Scientist: The target is ribokinase from Gammaproteobacteria, with this sequence: MQNAGSLVVLGSINADHILNLQSFPTPGETVTGNHYQVAFGGKGANQAVAAGRSGANIAFIACTGDDSIGESVRQQLATDNIDITPVSVIKGESTGVALIFVNGEGENVIGIHAGANAALSRRWWKRNVSVLPTRQHY

The starting minibinder is: MKYVIIITVTKEGKNNYDVEGKIYEIDEDGPRLIVLMNDPPIATLEEAREVAREVQEVFSEEVKRR

The two are predicted to dock like this:
């Protein structure tokens, strides 16, 4: 048994919508932010990208929706040297979303919708981490 | 061949817990990370403990298969 240079990552995929603002709004309040970005997020996706950029052979076990956000995330992961074959596309579900407010002190308030990520806990037992080659002979 | 399972529960903030699981494979060349698992944010410590137990079970089964 060997697993030379291979890493299996299991985790979430989100589209993170990040708004920087001075202070968090209270109910009924409108607050104008000073910076907005959308990033592919989720702790699983971030860890897989970091490892792939460091040269590891990565397979990522995760779930996205069948939406345009999910397609974009899968394309980005593939360009980061990650085997996305184990990324499941969950029909009729949206890709996970995090709505993130960051205030002037660096604190955050986060709302999430798990979306397709909810399917991950039901599937990872059955997806078997050995979908990556366990024998690498070069 | 030795395997080390590490499961970490971290409180990230109010109603925000993180569970991370790792499996290291250890041989004469030293430790090598072979599995990394991370969950979405978890609201309560009780839920985080349940996730940690599930991770331990799955990782133990994986180690047995190797």
């Amino acid at each position: 048994m060997q697993n030379a240079g291979s890493l299996v990552v299991l985790g979430s995929i989100n589209a993170d919508h990040i708004l920087n603002l001075q202070s968090f709004p209270t109910p009924g309040e409108t607050v104008t932010g000073n910076h907005y970005q959308v990033a592919f997020g989720g702790k699983g996706a971030n860890q897989a990208v970091a490892a792939g950029r460091s040269g590891a052979n990565i397979a990522f076990i995760a779930c996205t929706g069948d939406d345009s956000i999910g397609e974009s995330v899968r394309q980005q992961l593939a360009t980061d040297n990650i085997d996305i074959t184990p990324v499941s596309v969950i029909k009729g579900e949206s890709t996970g979303v995090a709505l993130i407010f960051v205030n002037g002190e660096g604190e955050n308030v986060i709302g999430i919708h798990a979306g397709a990520n909810a399917a991950l806990s039901r599937r990872w037992w059955k997806r078997n981490v050995s979908v990556l080659p366990t024998r690498q002979h070069y | 061949m030795k395997y080390v399972i590490i499961i970490t529960v971290t409180k990230e903030g109010k109603n925000n817990y993180d569970v991370e699981g790792k499996i290291y494979e250890i041989d004469e060349d030293g430790p090598r990370l072979i599995v990394l698992m991370n969950d979405p944010p978890i609201a309560t410590l009780e839920e985080a403990r349940e996730v940690a137990r599930e991770v331990q079970e799955v990782f133990s089964e994986e180690v047995k298969r190797r």

Colleague: All structures and binding changes here are computed predictions, not laboratory measurements.

Scientist: Take binder mutations E20G, L36P, V58G and E62D. On the target, E20 hydrogen-bonds to Q47, L36 pairs backbones with V8 and L10, V58 rests against W125, and E62 grazes V129. What happens to affinity?

Colleague: It is predicted to fall sharply, and no reliable complex emerges. Proline is a likely cause, since it lacks the amide hydrogen needed for pairing strands, though both glycines may also loosen the fold. The starting design remains our baseline.

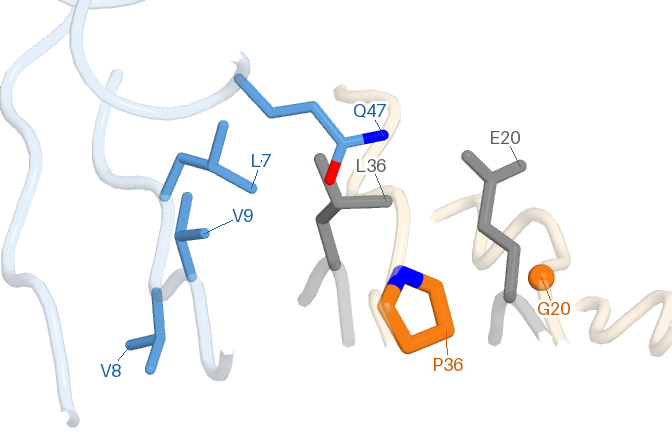
L36P and E20G overlaid on the starting pose near target V8 and Q47, with old side chains gray, new ones orange and target residues blue. In every panel, a dashed line is a polar contact in that particular model; the text follows the consensus of the predictions, so the two can differ.

Scientist: V35 brushes target L7 and V8, R65 brushes target V129, and R66 has no lasting partner. After V35Y, R65Y and R66L, is binding more or less avid?

Colleague: Apparently neither; predicted binding is about the same, so the baseline stays. The binder shifts, setting Y35 against target V8, L10 and W125, and L66 against target L132. Extra hydrophobic contact need not bring a gain.

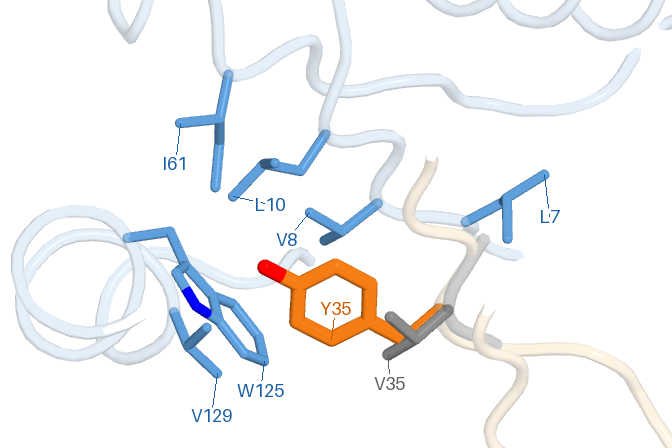
V35Y beside target V8, L10 and W125.

Scientist: L33 lies against target L7 and M37 against target L10, while V55 makes no stable contact. Are L33F, M37F and V55Y together enhancing, neutral or detrimental?

Colleague: Detrimental, by prediction. F37 adds target W125 and Y55 reaches target R122, but F33 only skims target S6 and L7. The larger rings may fit less comfortably despite their reach.

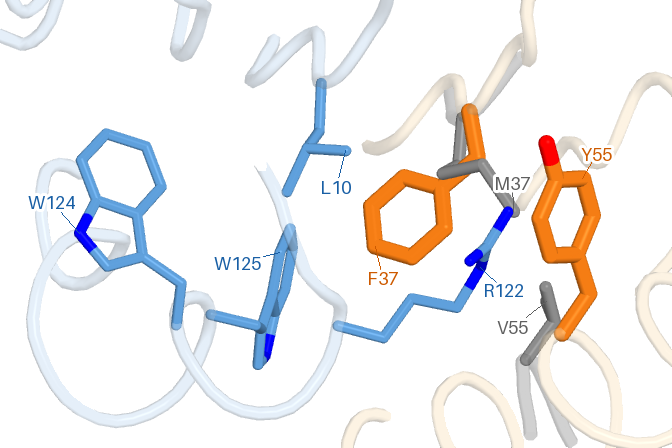
M37F and V55Y near target L10, R122 and W125.

Scientist: Compare R32F, L33F, L36S and F59L with the baseline. R32 bonds to target N3's backbone, L33 meets target L7, L36 meets target V9 and Q47, and F59 has no partner. Which binds more tightly?

Colleague: The baseline is expected to. S36 keeps the strand pairing and hydrogen-bonds to target Q47, F33 still meets target L7, and F32 moves to target R135. Serine's bond may not repay the loss of leucine's nonpolar bulk.

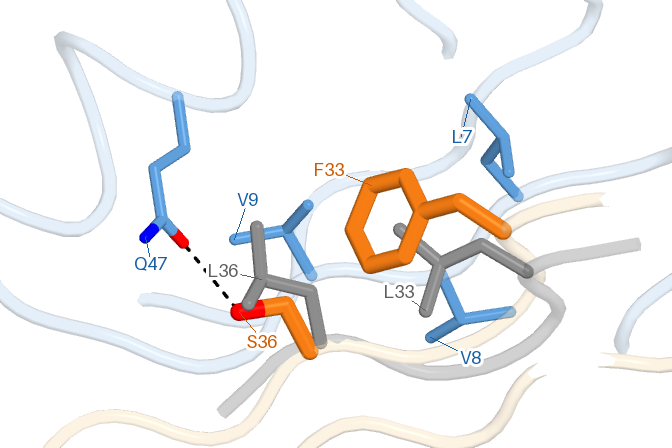
L36S and L33F beside target L7, V9 and Q47.

Scientist: I34 shares a backbone hydrogen bond with target V8, R65 grazes target V129, and Y3 and E25 have no regular contact. Do Y3S, E25D, I34P and R65Q make the binder stickier?

Colleague: No, it is modelled as far less sticky, with no dependable docking. Again a proline enters the pairing strand, probably disrupting its backbone hydrogen bonds.

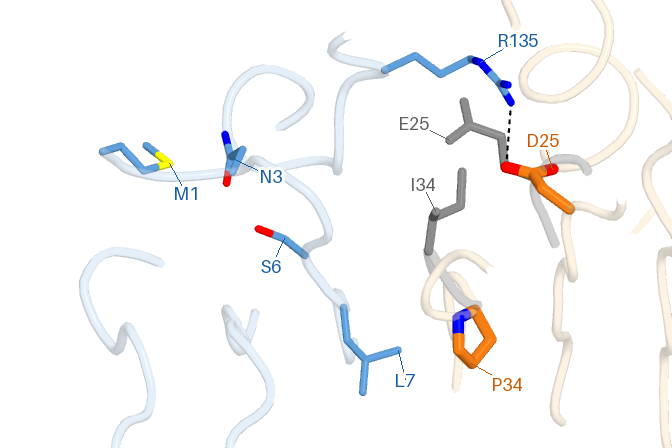
I34P and E25D with target N3, S6, L7 and R135.

Scientist: Should I expect I7V, N38S, P40M and E62N to boost binding? I7 has no partner, N38 pairs with target L10 and touches target K43, and P40 and E62 merely brush target N117 and V129, respectively.

Colleague: Yes, a boost is predicted, and this becomes the baseline. M40 spreads across target S12, N14, I112, A114 and N117. S38 adds a bond to target G44's backbone, while N62 bonds to target V131's backbone and leans on target L132. Flexible methionine plausibly fills space that proline cannot reach, but no mutation earns the credit alone.

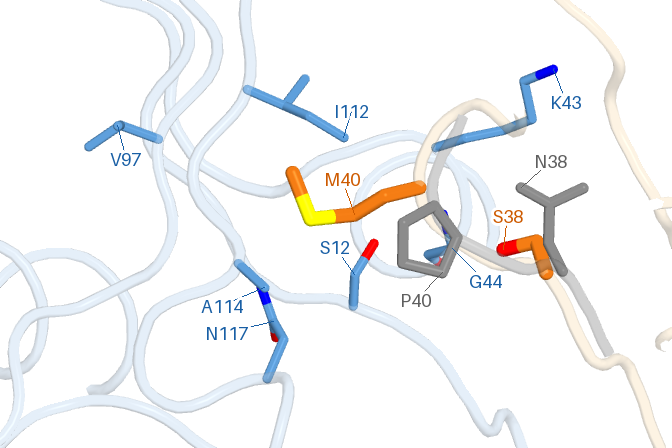
N38S and P40M among target S12, G44, I112 and N117.

Scientist: N16 and D39 graze target I110 and S12, E54 forms a salt bridge with target R123, and R66 holds target L132 and P133. What do N16L, D39W, E54Y and R66I do to affinity?

Colleague: They reduce predicted affinity. Y54 finds target W125, but the salt bridge and R66's hydrogen bond disappear, and binder M40 loses part of its footprint. Those polar links may matter more than added hydrophobicity.

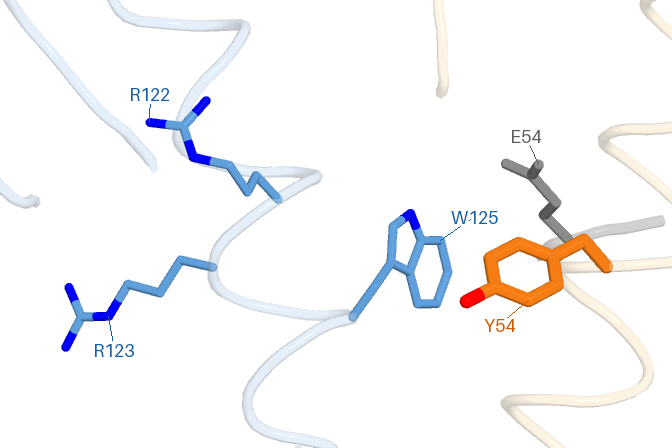
E54Y near target R122, R123 and W125.

Scientist: N16 skims target I110, E25 pairs its charge with target R135, and M40 covers the patch around target A114. After N16D, E25D and M40E, is binding more or less avid?

Colleague: Neither; computed binding looks unchanged, and the baseline stands. D25 keeps the salt bridge, while E40 hydrogen-bonds to target S12 and lies against target K43. These polar contacts may compensate for losing methionine.

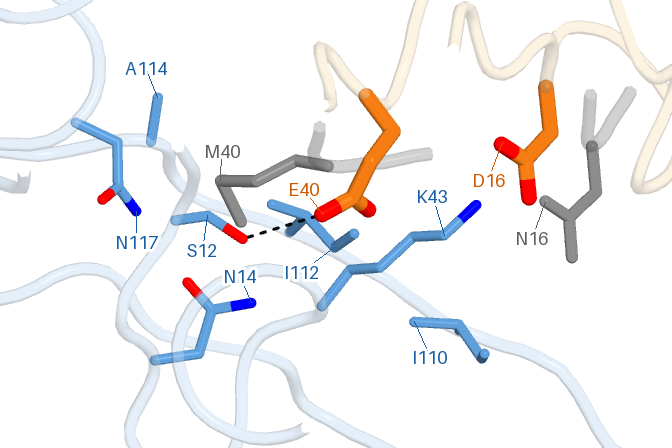
M40E and N16D near target S12, K43 and I110.

Scientist: How would you classify L36N, M40I and N62E? L36 rests on target Q47, M40 covers that same patch, and N62 bonds to target V131's backbone.

Colleague: As detrimental to predicted affinity. N36 keeps the pairing and bonds to target Q47, but I40 retains only target N117, and E62 loses the backbone bond. Unlike asparagine, glutamate's charged side chain cannot donate a hydrogen bond, which may contribute.

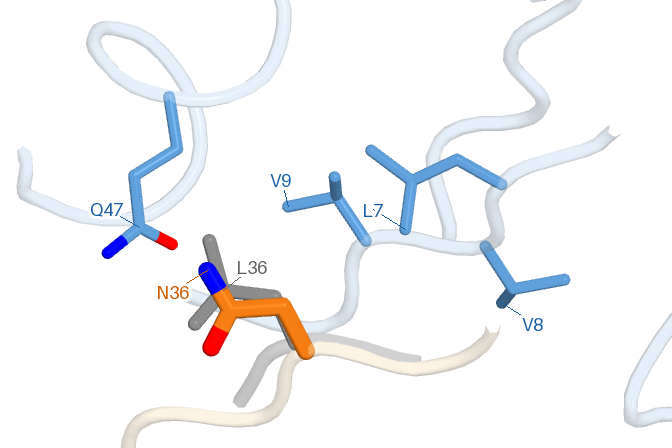
L36N beside target V8, V9 and Q47.

Scientist: E20 and L36 both contact target Q47, V35 meets target L132, and P41 grazes target I112. Which binds more tightly, the baseline or a variant with E20M, V35W, L36Y and P41N?

Colleague: The baseline, in the prediction. W35 gains broad contact, including target V8, L10 and W125, and Y36 stays paired. However, M20 cannot replace the bond to target Q47, and binder M40 loses target N14, I112 and N117. The bulky rings may reseat the strand unfavorably.

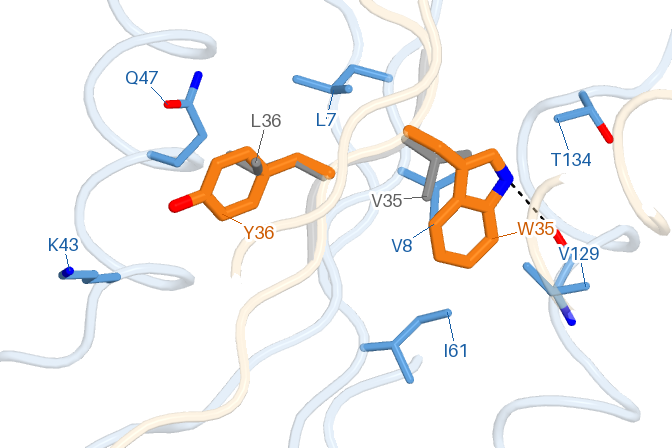
L36Y and V35W near target V8, Q47, I61 and V129.

Scientist: Do E12Q, V51Q and N62R make it stickier? E12 currently has no partner, V51 touches target R122, and N62 holds target V131 and L132.

Colleague: No, it is predicted to be less sticky. Q51 loses its contact, and R62 bonds to the backbone of target L132 and P133 instead. The shorter asparagine may suit that loop better, though the loss at binder position 51 could also be responsible.

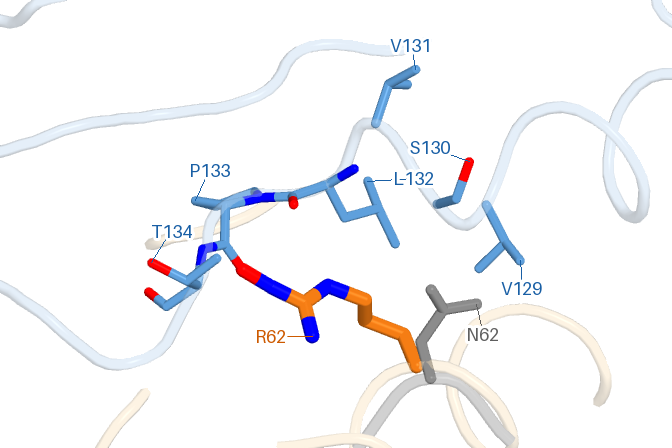
N62R along target V129 through T134.

Scientist: Y24 and A43 lack stable contacts, D39 brushes target S12, and E57 forms a salt bridge with target K126. Should I expect a boost from Y24W, D39T, A43E and E57M?

Colleague: Yes, expect one; this variant is the new baseline. T39 just grazes target W125, and the other new residues have no lasting partners. Elsewhere, binder E50 gains a salt bridge to target R122 and binder F59 meets target V129, but other contacts vanish. The contacts don't clearly explain the gain.

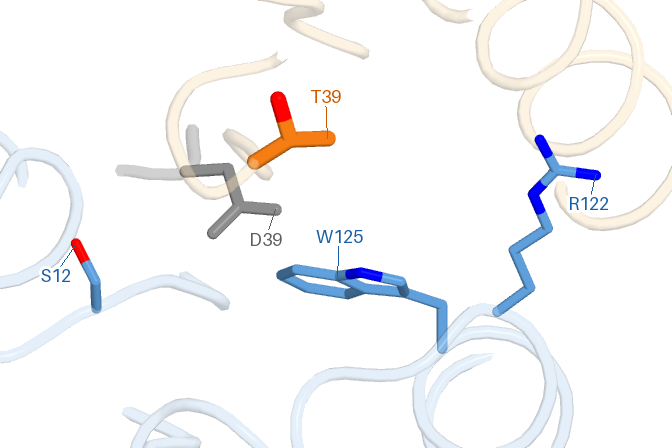
D39T with target S12, R122 and W125.

Scientist: What do D29F, L33S, L36V and E61W do to affinity? L33 and L36 lie against target L7 and Q47, E61 skims target K126, and D29 has no partner.

Colleague: They lower computed affinity. Neither new aromatic engages the target, S33 hardly reaches target L7, and V36 stays paired but loses target Q47. Shortening both leucines probably removes useful packing.

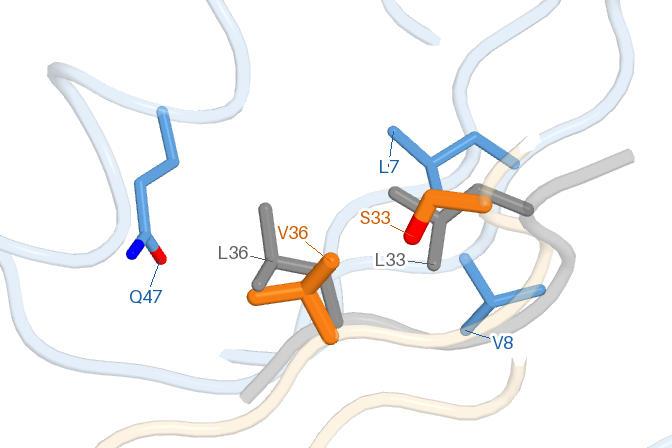
L36V and L33S beside target L7, V8 and Q47.

Scientist: Binder M1 and V4 make no regular contact, while V58 touches target K126 and V129. After M1F, V4K and V58A, does it bind more or less avidly?

Colleague: More avidly, the prediction suggests, so all three join the baseline. F1 lies against target M1 and R135, and A58 against target W125. Binder Y3 and E25 also engage target R135, and binder I23 meets target L132. A ring beside arginine and a smaller helix residue may help the surfaces settle together, though their effects aren't separable.

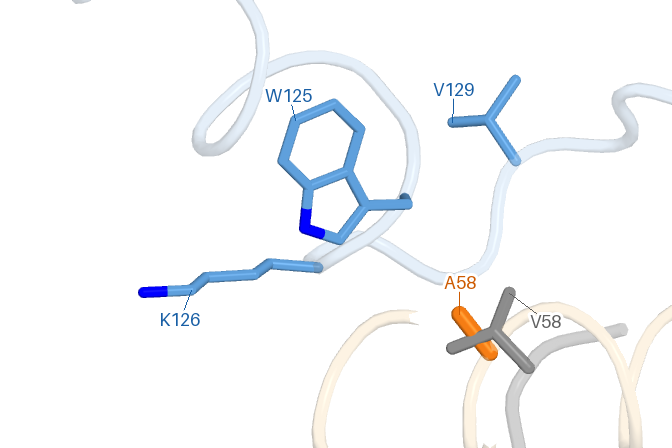
V58A near target W125, K126 and V129.

Scientist: Classify R32G, L36N, S38E and S60R. R32 now bonds to target S6's backbone, L36 rests on target Q47, S38 hydrogen-bonds to that glutamine, and S60 has no partner.

Colleague: Strongly detrimental, as modelled. The strand stays paired and N36 bonds to target Q47, but G32 and E38 lose the side-chain hydrogen bonds. Several contacts with target L132, P133 and R135 also go. Glycine may loosen the strand, while glutamate may fit poorly in serine's place.

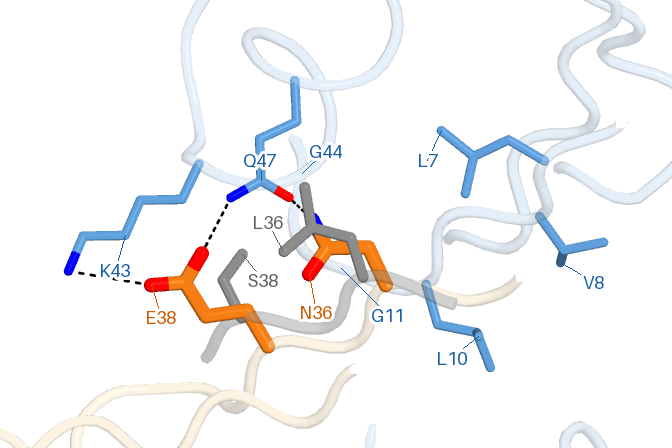
L36N and S38E near target V8, L10, K43 and Q47.

Scientist: On the target, R32 bonds to S6, S38 to Q47 and R65 to N128, while M40 covers S12, I112, A114 and N117. Which binds more tightly, the baseline or R32Y, S38Y, M40L and R65A together?

Colleague: The baseline is predicted to. Y32 leans on target R135, Y38 on target K43 and Q47, and L40 on target N117 and L120, while A65 disengages. That packing seems a poor exchange for the hydrogen bonds and methionine's reach.

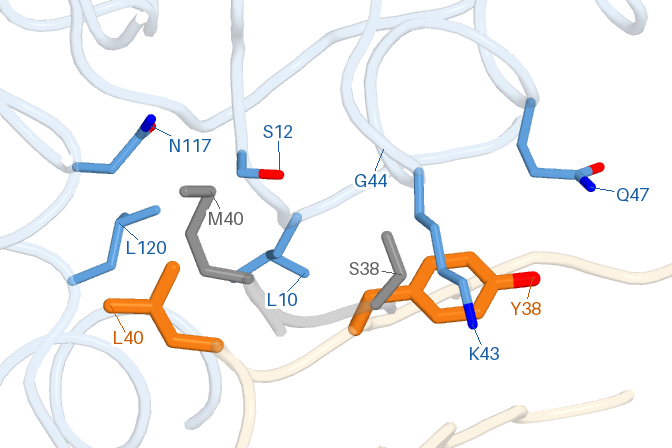
S38Y and M40L among target K43, Q47, N117 and L120.

Scientist: F1 touches target M1 and R135, while E20, R32 and R66 hydrogen-bond to target Q47, S6 and P133, respectively. Do F1L, E20S, R32H and R66F make it stickier?

Colleague: No, less sticky by prediction. S20 and H32 lose contact, perhaps because they are too short, and L1 and F66 only brush target R135 and T134.

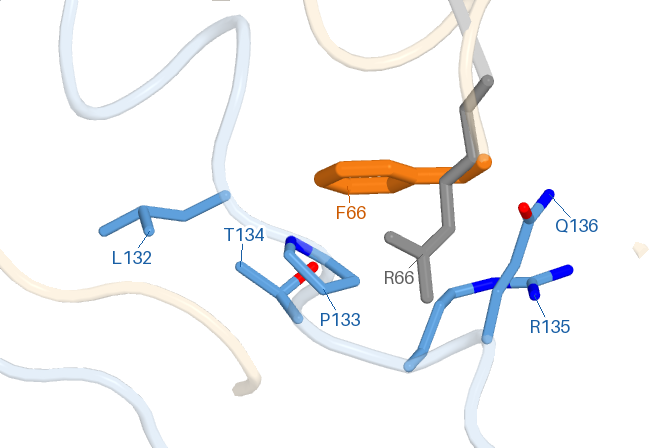
R66F beside target L132 through Q136.

Scientist: Should I expect F1M, S38N, M40P and N62E to boost binding? They restore starting residues where the baseline contacts target R135, Q47, the A114 patch and V131, respectively.

Colleague: No, expect a decline. The binder shifts, and although N38 keeps serine's contacts, binder M1 disengages, P40 only grazes target N117, and E62 loses the bond to target V131. This suggests that positions 1, 40 and 62 contribute as a group.

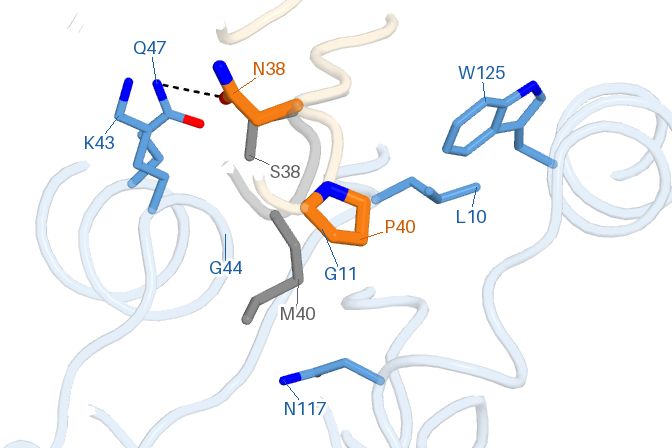
S38N and M40P near target L10, K43, Q47 and N117.

Scientist: Which design is best overall?

Colleague: The baseline formed by adding M1F, V4K and V58A, which is predicted to bind far better than the start: FKYKIIVTVTKEGKNNYDVEGKIWEIDEDGPRLIVLMSTMPIETLEEAREVAREVQMAFSENVKRR

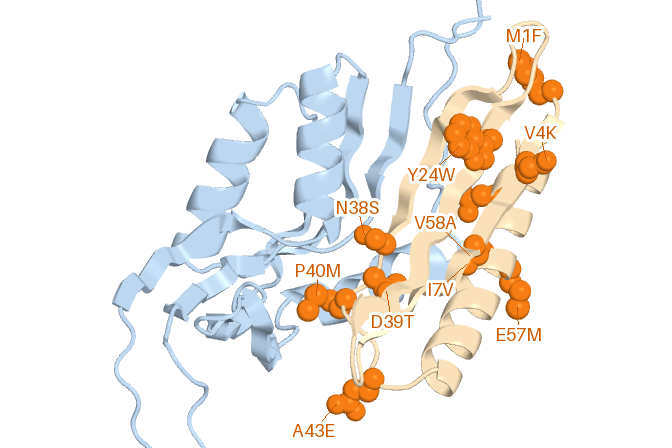
The final complex, with the target pale blue, the binder pale orange and side chains that differ from the start as orange spheres.

Scientist: What does this target want from a binder?

Colleague: The predictions favor a strand whose positions 34, 36 and 38 pair backbones with target V8 and L10. They favor leucines at 33 and 36 against target L7 and Q47, E20 and a small polar residue at 38 bonding to target Q47, and R32 reaching the target backbone. Flexible methionine at 40 suits the patch around target A114, although glutamate appears tolerated.

Toward the target's C-terminus, the favored design sets small A58 against target W125, uses N62 and R66 to hydrogen-bond to the loop backbone, and surrounds target R135 with aromatic F1 and Y3 and acidic E25.

The predictions argue against proline in the pairing strand, replacing its leucines, and trading hydrogen bonds for bulk. Since every variant combines mutations, these preferences at individual positions remain inferences.